Scientist: The target is a HigA2-like helix-turn-helix domain-containing protein from Cyanobacteriota: MTQEPVFEESSGNVFADLGLEDASELFMRGKIGIQVLRLLSQRNLKQREISELLGIPQPEVSHLMKGEFQRFSEGKLLIFLKRLDTEINLHLRPRHASGQSAETVISL

The starting antibody Fv, numbered sequentially along its heavy (HC) and light (LC) chains, is: VH: QVQLVQSGAEVKKPGASVKVSCKAFGYTFTDYVMHWVRQAPGQGLEWVGWIDLKSGTTNYAQKFQGRVTMTRDTSISTAYMELSRLRSDDTAVYYCARGGNVGLTMDIWGQGTMVTVSS VL: DIQMTQSPSSVSASVGDRVTIACRASESISIWLNWYQQRPGKAPQLLIYAAALLHSGVPSRFSGSGSGTDFTLTINSLQPEDFATYYCQQSDDLRLTFGGGTKLEIK

Computed backbone of the complex, before any changes:
Amino acid sequence: MTQEPVFEESSGNVFADLGLEDASELFMRGKIGIQVLRLLSQRNLKQREISELLGIPQPEVSHLMKGEFQRFSEGKLLIFLKRLDTEINLHLRPRHASGQSAETVISL
Amino acid sequence: QVQLVQSGAEVKKPGASVKVSCKAFGYTFTDYVMHWVRQAPGQGLEWVGWIDLKSGTTNYAQKFQGRVTMTRDTSISTAYMELSRLRSDDTAVYYCARGGNVGLTMDIWGQGTMVTVSS
Amino acid sequence: DIQMTQSPSSVSASVGDRVTIACRASESISIWLNWYQQRPGKAPQLLIYAAALLHSGVPSRFSGSGSGTDFTLTINSLQPEDFATYYCQQSDDLRLTFGGGTKLEIK
Repeated sequence: MTQEPVFEESSGNVFADLGLEDASELFMRGKIGIQVLRLLSQRNLKQREISELLGIPQPEVSHLMKGEFQRFSEGKLLIFLKRLDTEINLHLRPRHASGQSAETVISL
Repeated sequence: QVQLVQSGAEVKKPGASVKVSCKAFGYTFTDYVMHWVRQAPGQGLEWVGWIDLKSGTTNYAQKFQGRVTMTRDTSISTAYMELSRLRSDDTAVYYCARGGNVGLTMDIWGQGTMVTVSS
Repeated sequence: DIQMTQSPSSVSASVGDRVTIACRASESISIWLNWYQQRPGKAPQLLIYAAALLHSGVPSRFSGSGSGTDFTLTINSLQPEDFATYYCQQSDDLRLTFGGGTKLEIK
């Protein structure tokens, strides 16, 4: 059912698909989540409107607005960015050839 | 009430180790990371590292790599930081801080634990 | 590691003044900068995250701005309880770093 490399169906763990370390995974989830909050704050939406926009129940909106991003997969948070009309740019760098390892950077 | 309560002050000799504890109250311990931050007398804040309280995965500042170990006991909602081969310039207040926004922020802080290293 | 430089190292101001504190990163950190307040003898408290978002319960006289390498914390209408040291902290890199602090003295 997965059809194209251009469109990634959410598996719930983007970092596993990229081979990233657990620390990098947690940090990127936080960055994605904060960007969701920042974009929501710019729109001055009521809680019901956020629930409809993001496609999640109001209790989950409350968790999101508290910054409890560990409750949401990376893929789910990326879907939220998409629904906020945000371009998602993945900036991937290879592991450091001369320095042993390189971090994979995801820029938003 | 959400709070972090740390173990009491420690006095150590150079070369020894210290283990500071941080007990969490009022929230789901494993939903967050725990940062450790120190502050030498009259100086600024210095990040030591963090631990993911669910998996136990750690991330240390380069300066402390090889001397610091962060652990936790999820059954009693307690995080630990152990610093070995102590030197006099390790004298500082050591804070634990809850990692809000999956560790990008430090939104709840413990009261601090003074560690004094003197010969 | 990303170095964070705060200026000034100290500032004296009167109640009611507007105070601006600067923080500069050694490389771009996008919006990933936080501000903390530390009152004498107390643990730090989060004020602002992601450059400009106020933490819950923080008075609206505090505001943050900036992106890239240059950031500011502004306190409008300074109050006596704002006597404290202020720290910026970057969270763009996995190895987090703090600025050196700015001590605000109220006269």

All structures and binding outcomes here are computer predictions, not measurements.

Should the first round's HC p.Asp31Asn/HC p.Asn101Phe/LC p.Asp92Tyr go into affinity maturation? HC Asp31 grazes target Gln70, HC Asn101 rests against target Ile34 and Phe69, and LC Asp92 makes a salt bridge and backbone hydrogen bond with target Lys31.

Colleague: Optional; predicted binding seems unaffected. HC Asn31 gains a backbone hydrogen bond with target Gln70, and HC Phe101 adds target Gly67. LC Tyr92 loses the salt bridge, so gains and losses may cancel.

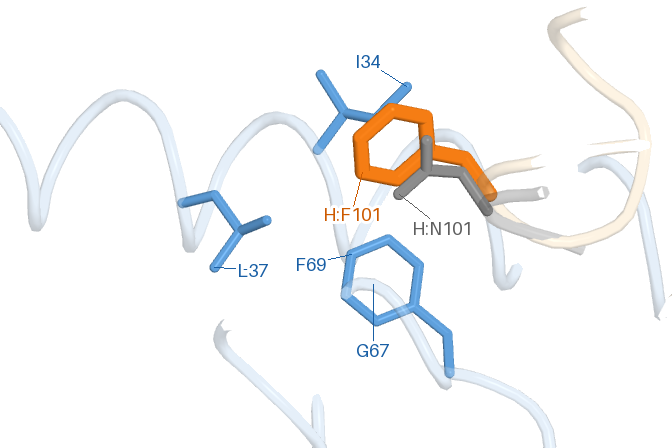
HC p.Asn101Phe near target Ile34, Gly67 and Phe69, with the old side chain gray, the new orange and target residues blue. Only one of the repeated predictions is pictured each time, with dashes for its possible hydrogen bonds; a bond that most other predictions lack is treated as absent in the text.

Scientist: HC Gly103 and LC Ser91 skim target Phe27, while LC Leu96 presses against it. With HC p.Gly103Phe/LC p.Ser91Leu/LC p.Leu96Tyr, would the binder hold more firmly?

Colleague: No, about as firmly, by prediction. HC Phe103 meets target Ala23, Leu26 and Phe27, but HC Trp50 and Asp52 lose target Leu26, and LC Tyr96 only brushes target Phe27. Packing seems merely redistributed.

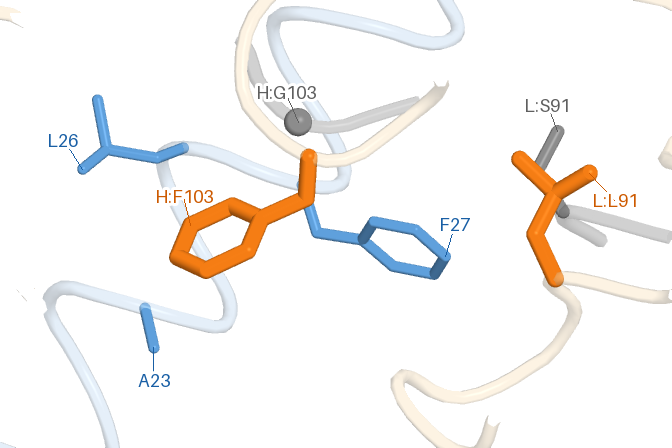
HC p.Gly103Phe/LC p.Ser91Leu near target Ala23, Leu26 and Phe27.

Scientist: Does the binder attach better after HC p.Asn101Leu, replacing the asparagine against target Ile34 and Phe69?

Colleague: No, modelled attachment is about as before. Like phenylalanine, leucine keeps both contacts and adds target Gly67, suggesting that extra hydrophobic surface here earns little.

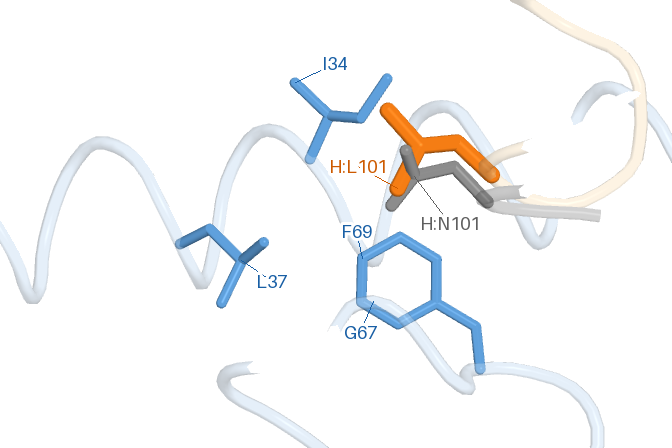
HC p.Asn101Leu near target Ile34, Gly67 and Phe69.

Scientist: LC Ala50, in CDR-L2, just reaches target Ile34. Is LC p.Ala50Glu an upgrade or a downgrade?

Colleague: A predicted downgrade. The complex cannot be placed reliably, so the new contacts are unknown. A longer, charged side chain may fit poorly beside hydrophobic target Ile34.

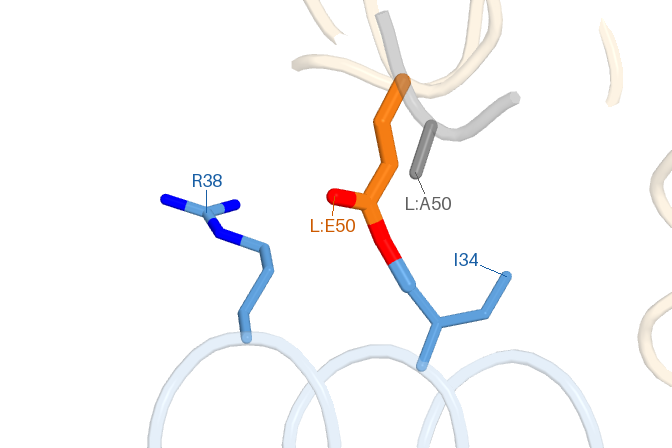
LC p.Ala50Glu near target Ile34 and Arg38.

Scientist: LC Ile31, in CDR-L1, lies against target Arg38. Should LC p.Ile31Phe go forward?

Colleague: Optional; computed binding seems unchanged. The ring spans target Gln35 and Arg38, but covering more of this polar patch apparently adds little.

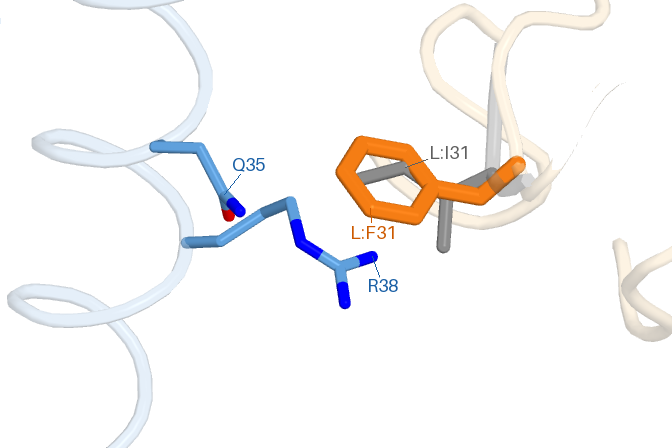
LC p.Ile31Phe near target Gln35 and Arg38.

Scientist: If LC p.Ile31Val instead shortens that isoleucine against target Arg38, would the hold be firmer?

Colleague: No, it is expected to be about as firm. Valine only grazes target Gln35 and Arg38, so the isoleucine's packing probably contributes little.

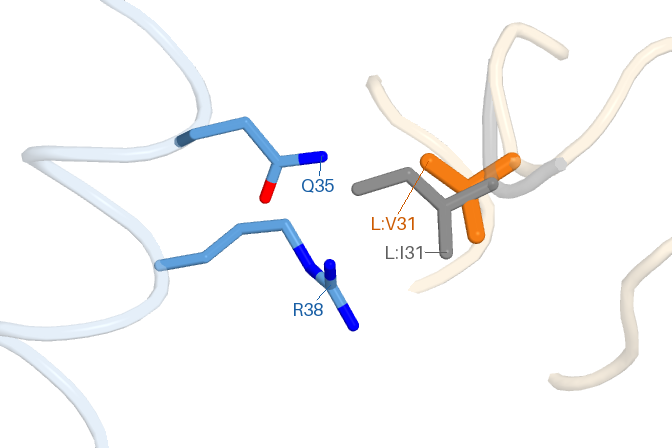
LC p.Ile31Val near target Gln35 and Arg38.

Scientist: Is attachment better after LC p.Asp92Trp, which removes the CDR-L3 charge paired with target Lys31?

Colleague: No, about as before in the model. Tryptophan keeps the backbone hydrogen bond and touches target Ser107. The lost salt bridge may be dispensable, or compensated.

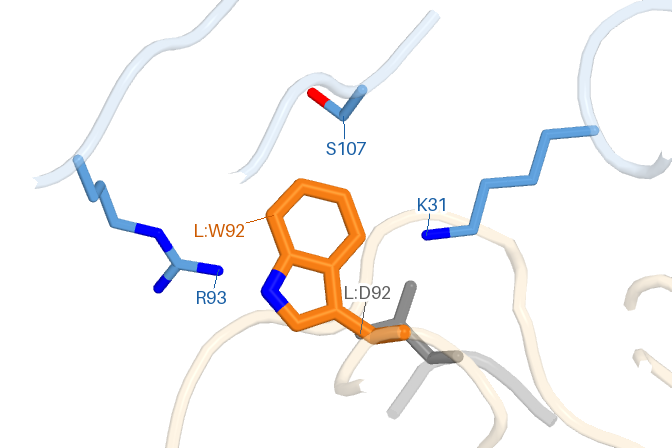
LC p.Asp92Trp near target Lys31, Arg93 and Ser107.

Scientist: The start remains the best design so far. Its HC Val102, in CDR-H3, sits against target Leu26, Gly30 and Phe69. Is HC p.Val102Gly an upgrade or a downgrade?

Colleague: An upgrade in predicted binding, and it is carried forward. Glycine only skims those residues and target Phe27, and HC Trp50 loses target Leu26, so contacts don't explain the gain. Perhaps glycine relieves crowding or frees the loop's backbone.

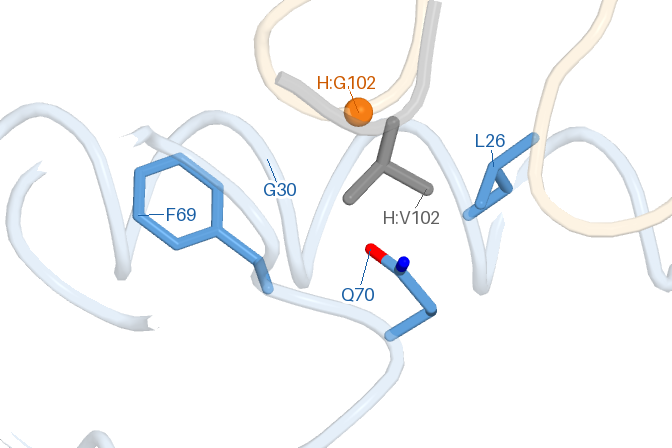
HC p.Val102Gly near target Leu26, Gly30 and Phe69.

Scientist: Should HC p.Tyr32Phe/HC p.Leu104Thr/LC p.Leu96Gly join it? HC Tyr32 brushes target Glu68, HC Leu104 covers target Phe27, Gly30, Lys31 and Ile34, and LC Leu96 meets target Phe27.

Colleague: Optional; modelled binding seems unaffected. HC Phe32 grazes target Leu26, HC Thr104 keeps only target Phe27 and Ile34, and LC Gly96 makes no lasting contact. A new hydrogen bond between the backbones of HC Gly102 and target Phe27 may compensate.

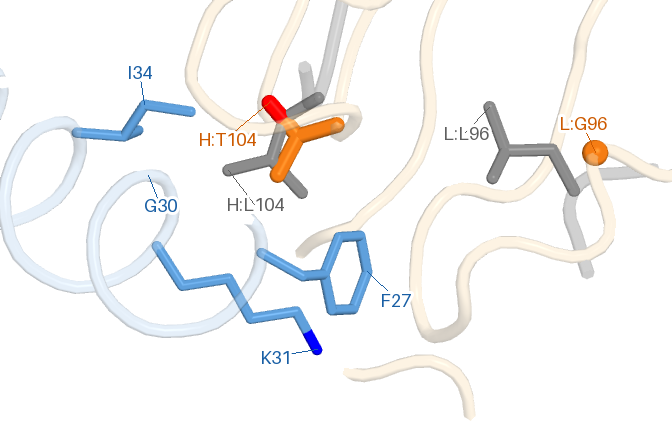
HC p.Leu104Thr/LC p.Leu96Gly near target Phe27, Gly30, Lys31 and Ile34.

Scientist: With HC Gly102 in place, would LC p.Asp92Trp, again replacing the partner of target Lys31, give a firmer hold?

Colleague: No, the predicted hold is similar. The salt bridge goes, while the backbone bond stays. HC Tyr32 gains a hydrogen bond to target Gln70 and HC Trp50 meets target Phe27, possibly offsetting the loss.

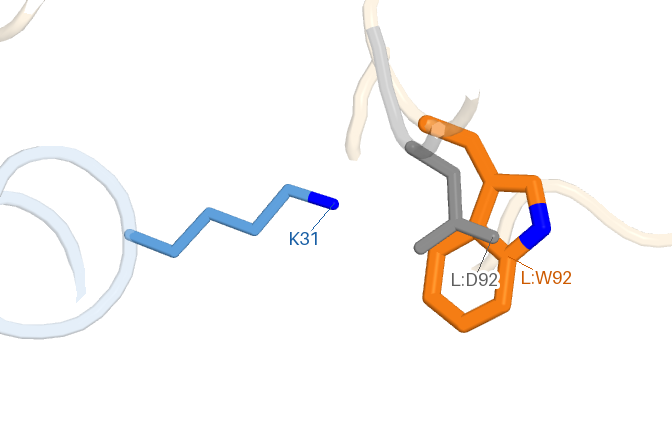
LC p.Asp92Trp near target Lys31.

Scientist: Does HC p.Asp52Lys/HC p.Leu104Val/LC p.Ile31Leu improve attachment? HC Asp52 skims target Asp22 and Leu26, HC Leu104 lies along the target helix from Phe27 to Ile34, and LC Ile31 now only brushes target Gln35 and Arg38.

Colleague: No, computed attachment is much the same. HC Lys52 forms a salt bridge with target Asp22, perhaps balanced by HC Val104 losing target Phe27 and Lys31. LC Leu31 stays peripheral.

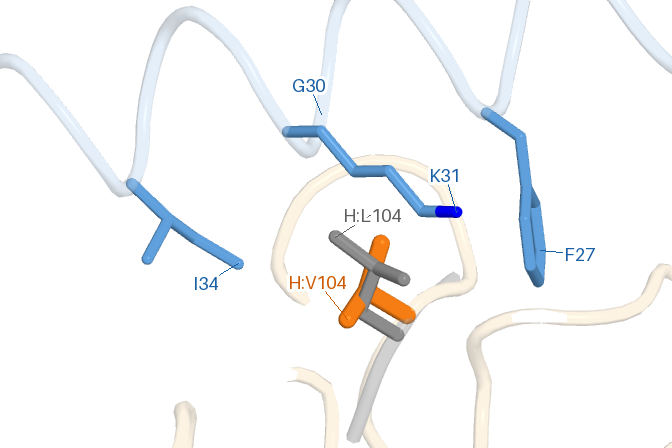
HC p.Leu104Val near target Phe27, Gly30, Lys31 and Ile34.

Scientist: HC p.Asp52Tyr replaces that same CDR-H2 aspartate, lightly touching target Asp22 and Leu26. Upgrade or downgrade?

Colleague: A large predicted upgrade, giving the best design so far. Tyrosine lies across target Asp22, Ala23 and Leu26, while HC Val33 and Trp50 take over contact with target Phe27 from LC Leu96. A broad ring probably suits this partly hydrophobic helix surface better than a charged side chain does.

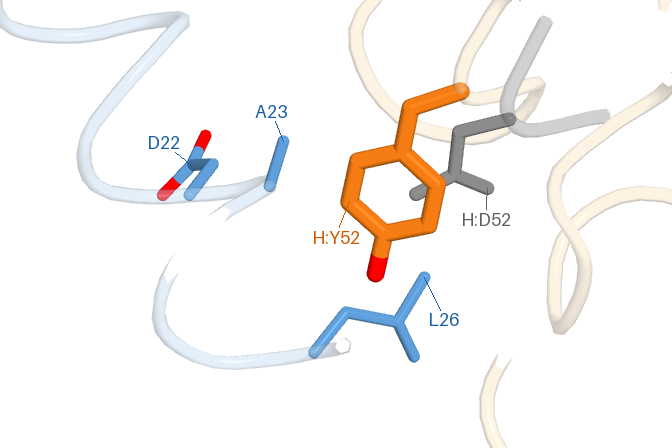
HC p.Asp52Tyr near target Asp22, Ala23 and Leu26.

Scientist: LC Trp32 covers target Lys31, Ile34 and Gln35. Should LC p.Trp32Met go into affinity maturation?

Colleague: Optional; predicted binding holds level. Methionine loses target Gln35, but neighbours may compensate: LC Ile31 settles against target Gln35 and Arg38, and LC Ala50 against target Ile34.

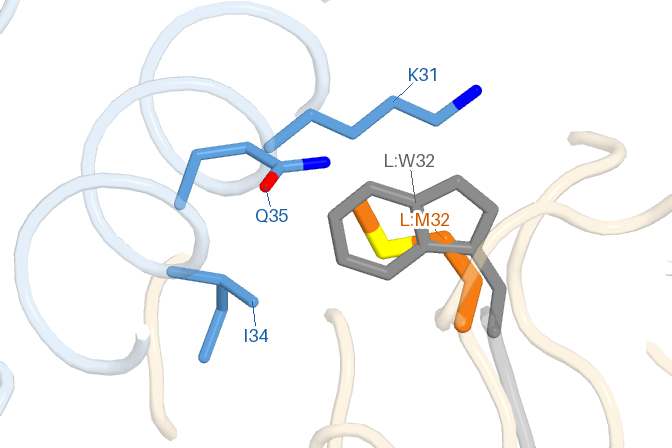
LC p.Trp32Met near target Lys31, Ile34 and Gln35.

Scientist: HC Trp50, in CDR-H2, rests on target Ala23 and Phe27. Would HC p.Trp50Glu hold the target more firmly?

Colleague: No, less firmly, by prediction. Glutamate hardly reaches target Ala23, HC Val33 loses target Phe27, and HC Asp31 loses a hydrogen bond to target Gln70. New polar links from HC Tyr52 and Lys54 to target Glu21 apparently cannot replace the aromatic packing.

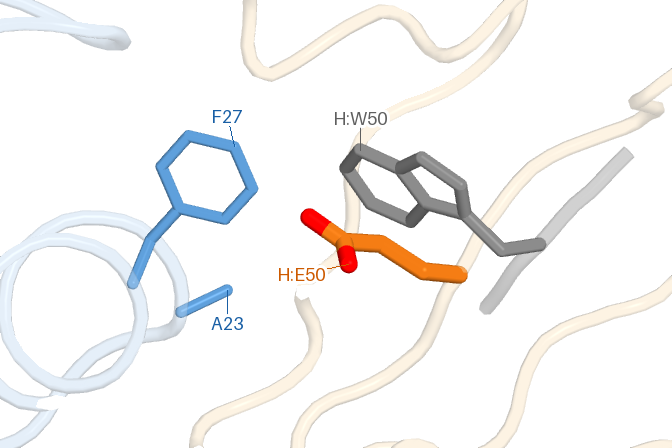
HC p.Trp50Glu near target Ala23 and Phe27.

Scientist: Does the binder attach better after HC p.Thr57Ser/LC p.Ile31Phe/LC p.Leu96Phe? HC Thr57 and LC Leu96 now lack stable target contacts, and LC Ile31 grazes target Gln35 and Arg38.

Colleague: Yes, it is predicted to attach better, and all three edits are kept. LC Phe31 presses against target Gln35 and Arg38, HC Ser57 brushes target Ala23, and LC Phe96 brushes target Phe27. LC Tyr49 gains target Leu37 and LC Ala50 gains target Arg38, though LC Trp32 loses target Gln35. Closer light-chain packing may help, but no single edit earns the credit; LC Phe31 alone is neutral in the starting design.

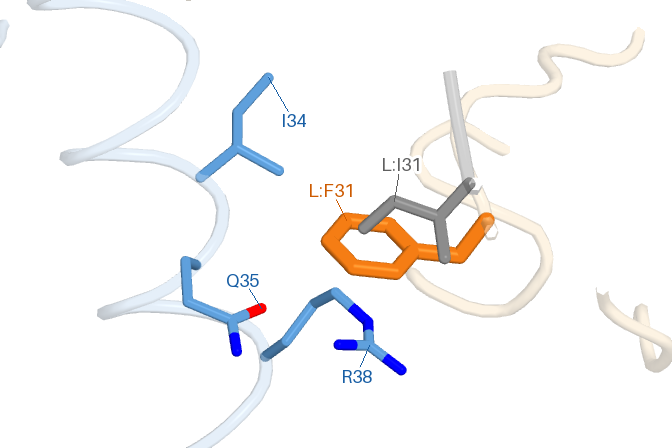
LC p.Ile31Phe near target Ile34, Gln35 and Arg38.

Scientist: LC Leu94, in CDR-L3, leans on target Phe27. Is LC p.Leu94Glu an upgrade or a downgrade?

Colleague: Neither; a sideways move in predicted binding. Glutamate trades that packing for a salt bridge with target Arg95, while HC Ser55 and Ser57 hydrogen-bond to target Asp22. The exchange appears even.

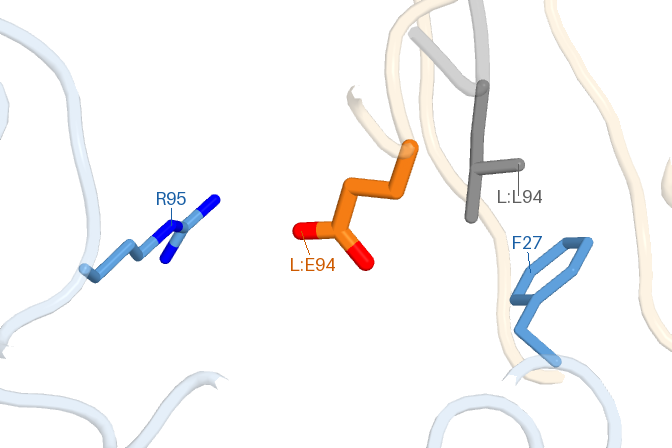
LC p.Leu94Glu near target Phe27 and Arg95.

Scientist: LC Trp32 now contacts target Lys31 and Ile34. Should this round's LC p.Trp32Phe go forward?

Colleague: Optional; computed binding seems unaffected. The smaller ring keeps target Lys31, but both it and HC Leu104 lose target Ile34. LC Phe31 picks up that residue, which may compensate.

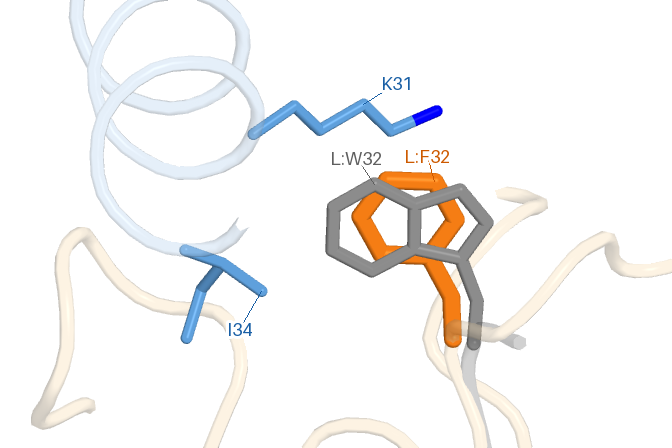
LC p.Trp32Phe near target Lys31 and Ile34.

Scientist: Which design ranks best overall?

Colleague: The one carrying HC p.Asp52Tyr/HC p.Thr57Ser/HC p.Val102Gly/LC p.Ile31Phe/LC p.Leu96Phe, with a confidently modelled interface and far better predicted binding than the start: VH: QVQLVQSGAEVKKPGASVKVSCKAFGYTFTDYVMHWVRQAPGQGLEWVGWIYLKSGSTNYAQKFQGRVTMTRDTSISTAYMELSRLRSDDTAVYYCARGGNGGLTMDIWGQGTMVTVSS VL: DIQMTQSPSSVSASVGDRVTIACRASESISFWLNWYQQRPGKAPQLLIYAAALLHSGVPSRFSGSGSGTDFTLTINSLQPEDFATYYCQQSDDLRFTFGGGTKLEIK

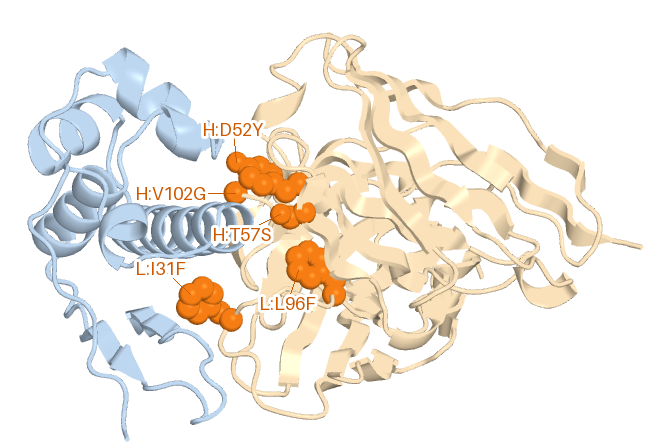
The whole final complex, with the target pale blue, the binder pale orange and side chains that differ from the start as orange spheres.

Scientist: What does this target want from a binder?

Colleague: The predictions favor aromatic and hydrophobic cover along its helical face. HC Tyr52 spans target Asp22, Ala23 and Leu26, while HC Trp50 and Val33 meet target Phe27. In CDR-H3, they prefer glycine to valine at HC 102, with HC Leu104 lying along the target from Phe27 to Ile34. LC Phe31, Trp32, Tyr49, Ala50 and Leu53 continue that cover to target Arg38, although LC Phe31 shows a benefit only in the variant that also brings HC Ser57 and LC Phe96.

They tolerate methionine or phenylalanine at LC 32, glutamate at LC 94, and aromatics at LC 92, where the backbone bond to target Lys31 persists. Variants with added salt bridges or more hydrophobic bulk at HC 101 show no predicted gain. Above all, the predictions favor keeping glutamate out of position 50 in either chain, retaining the large aromatic in HC and the small alanine in LC.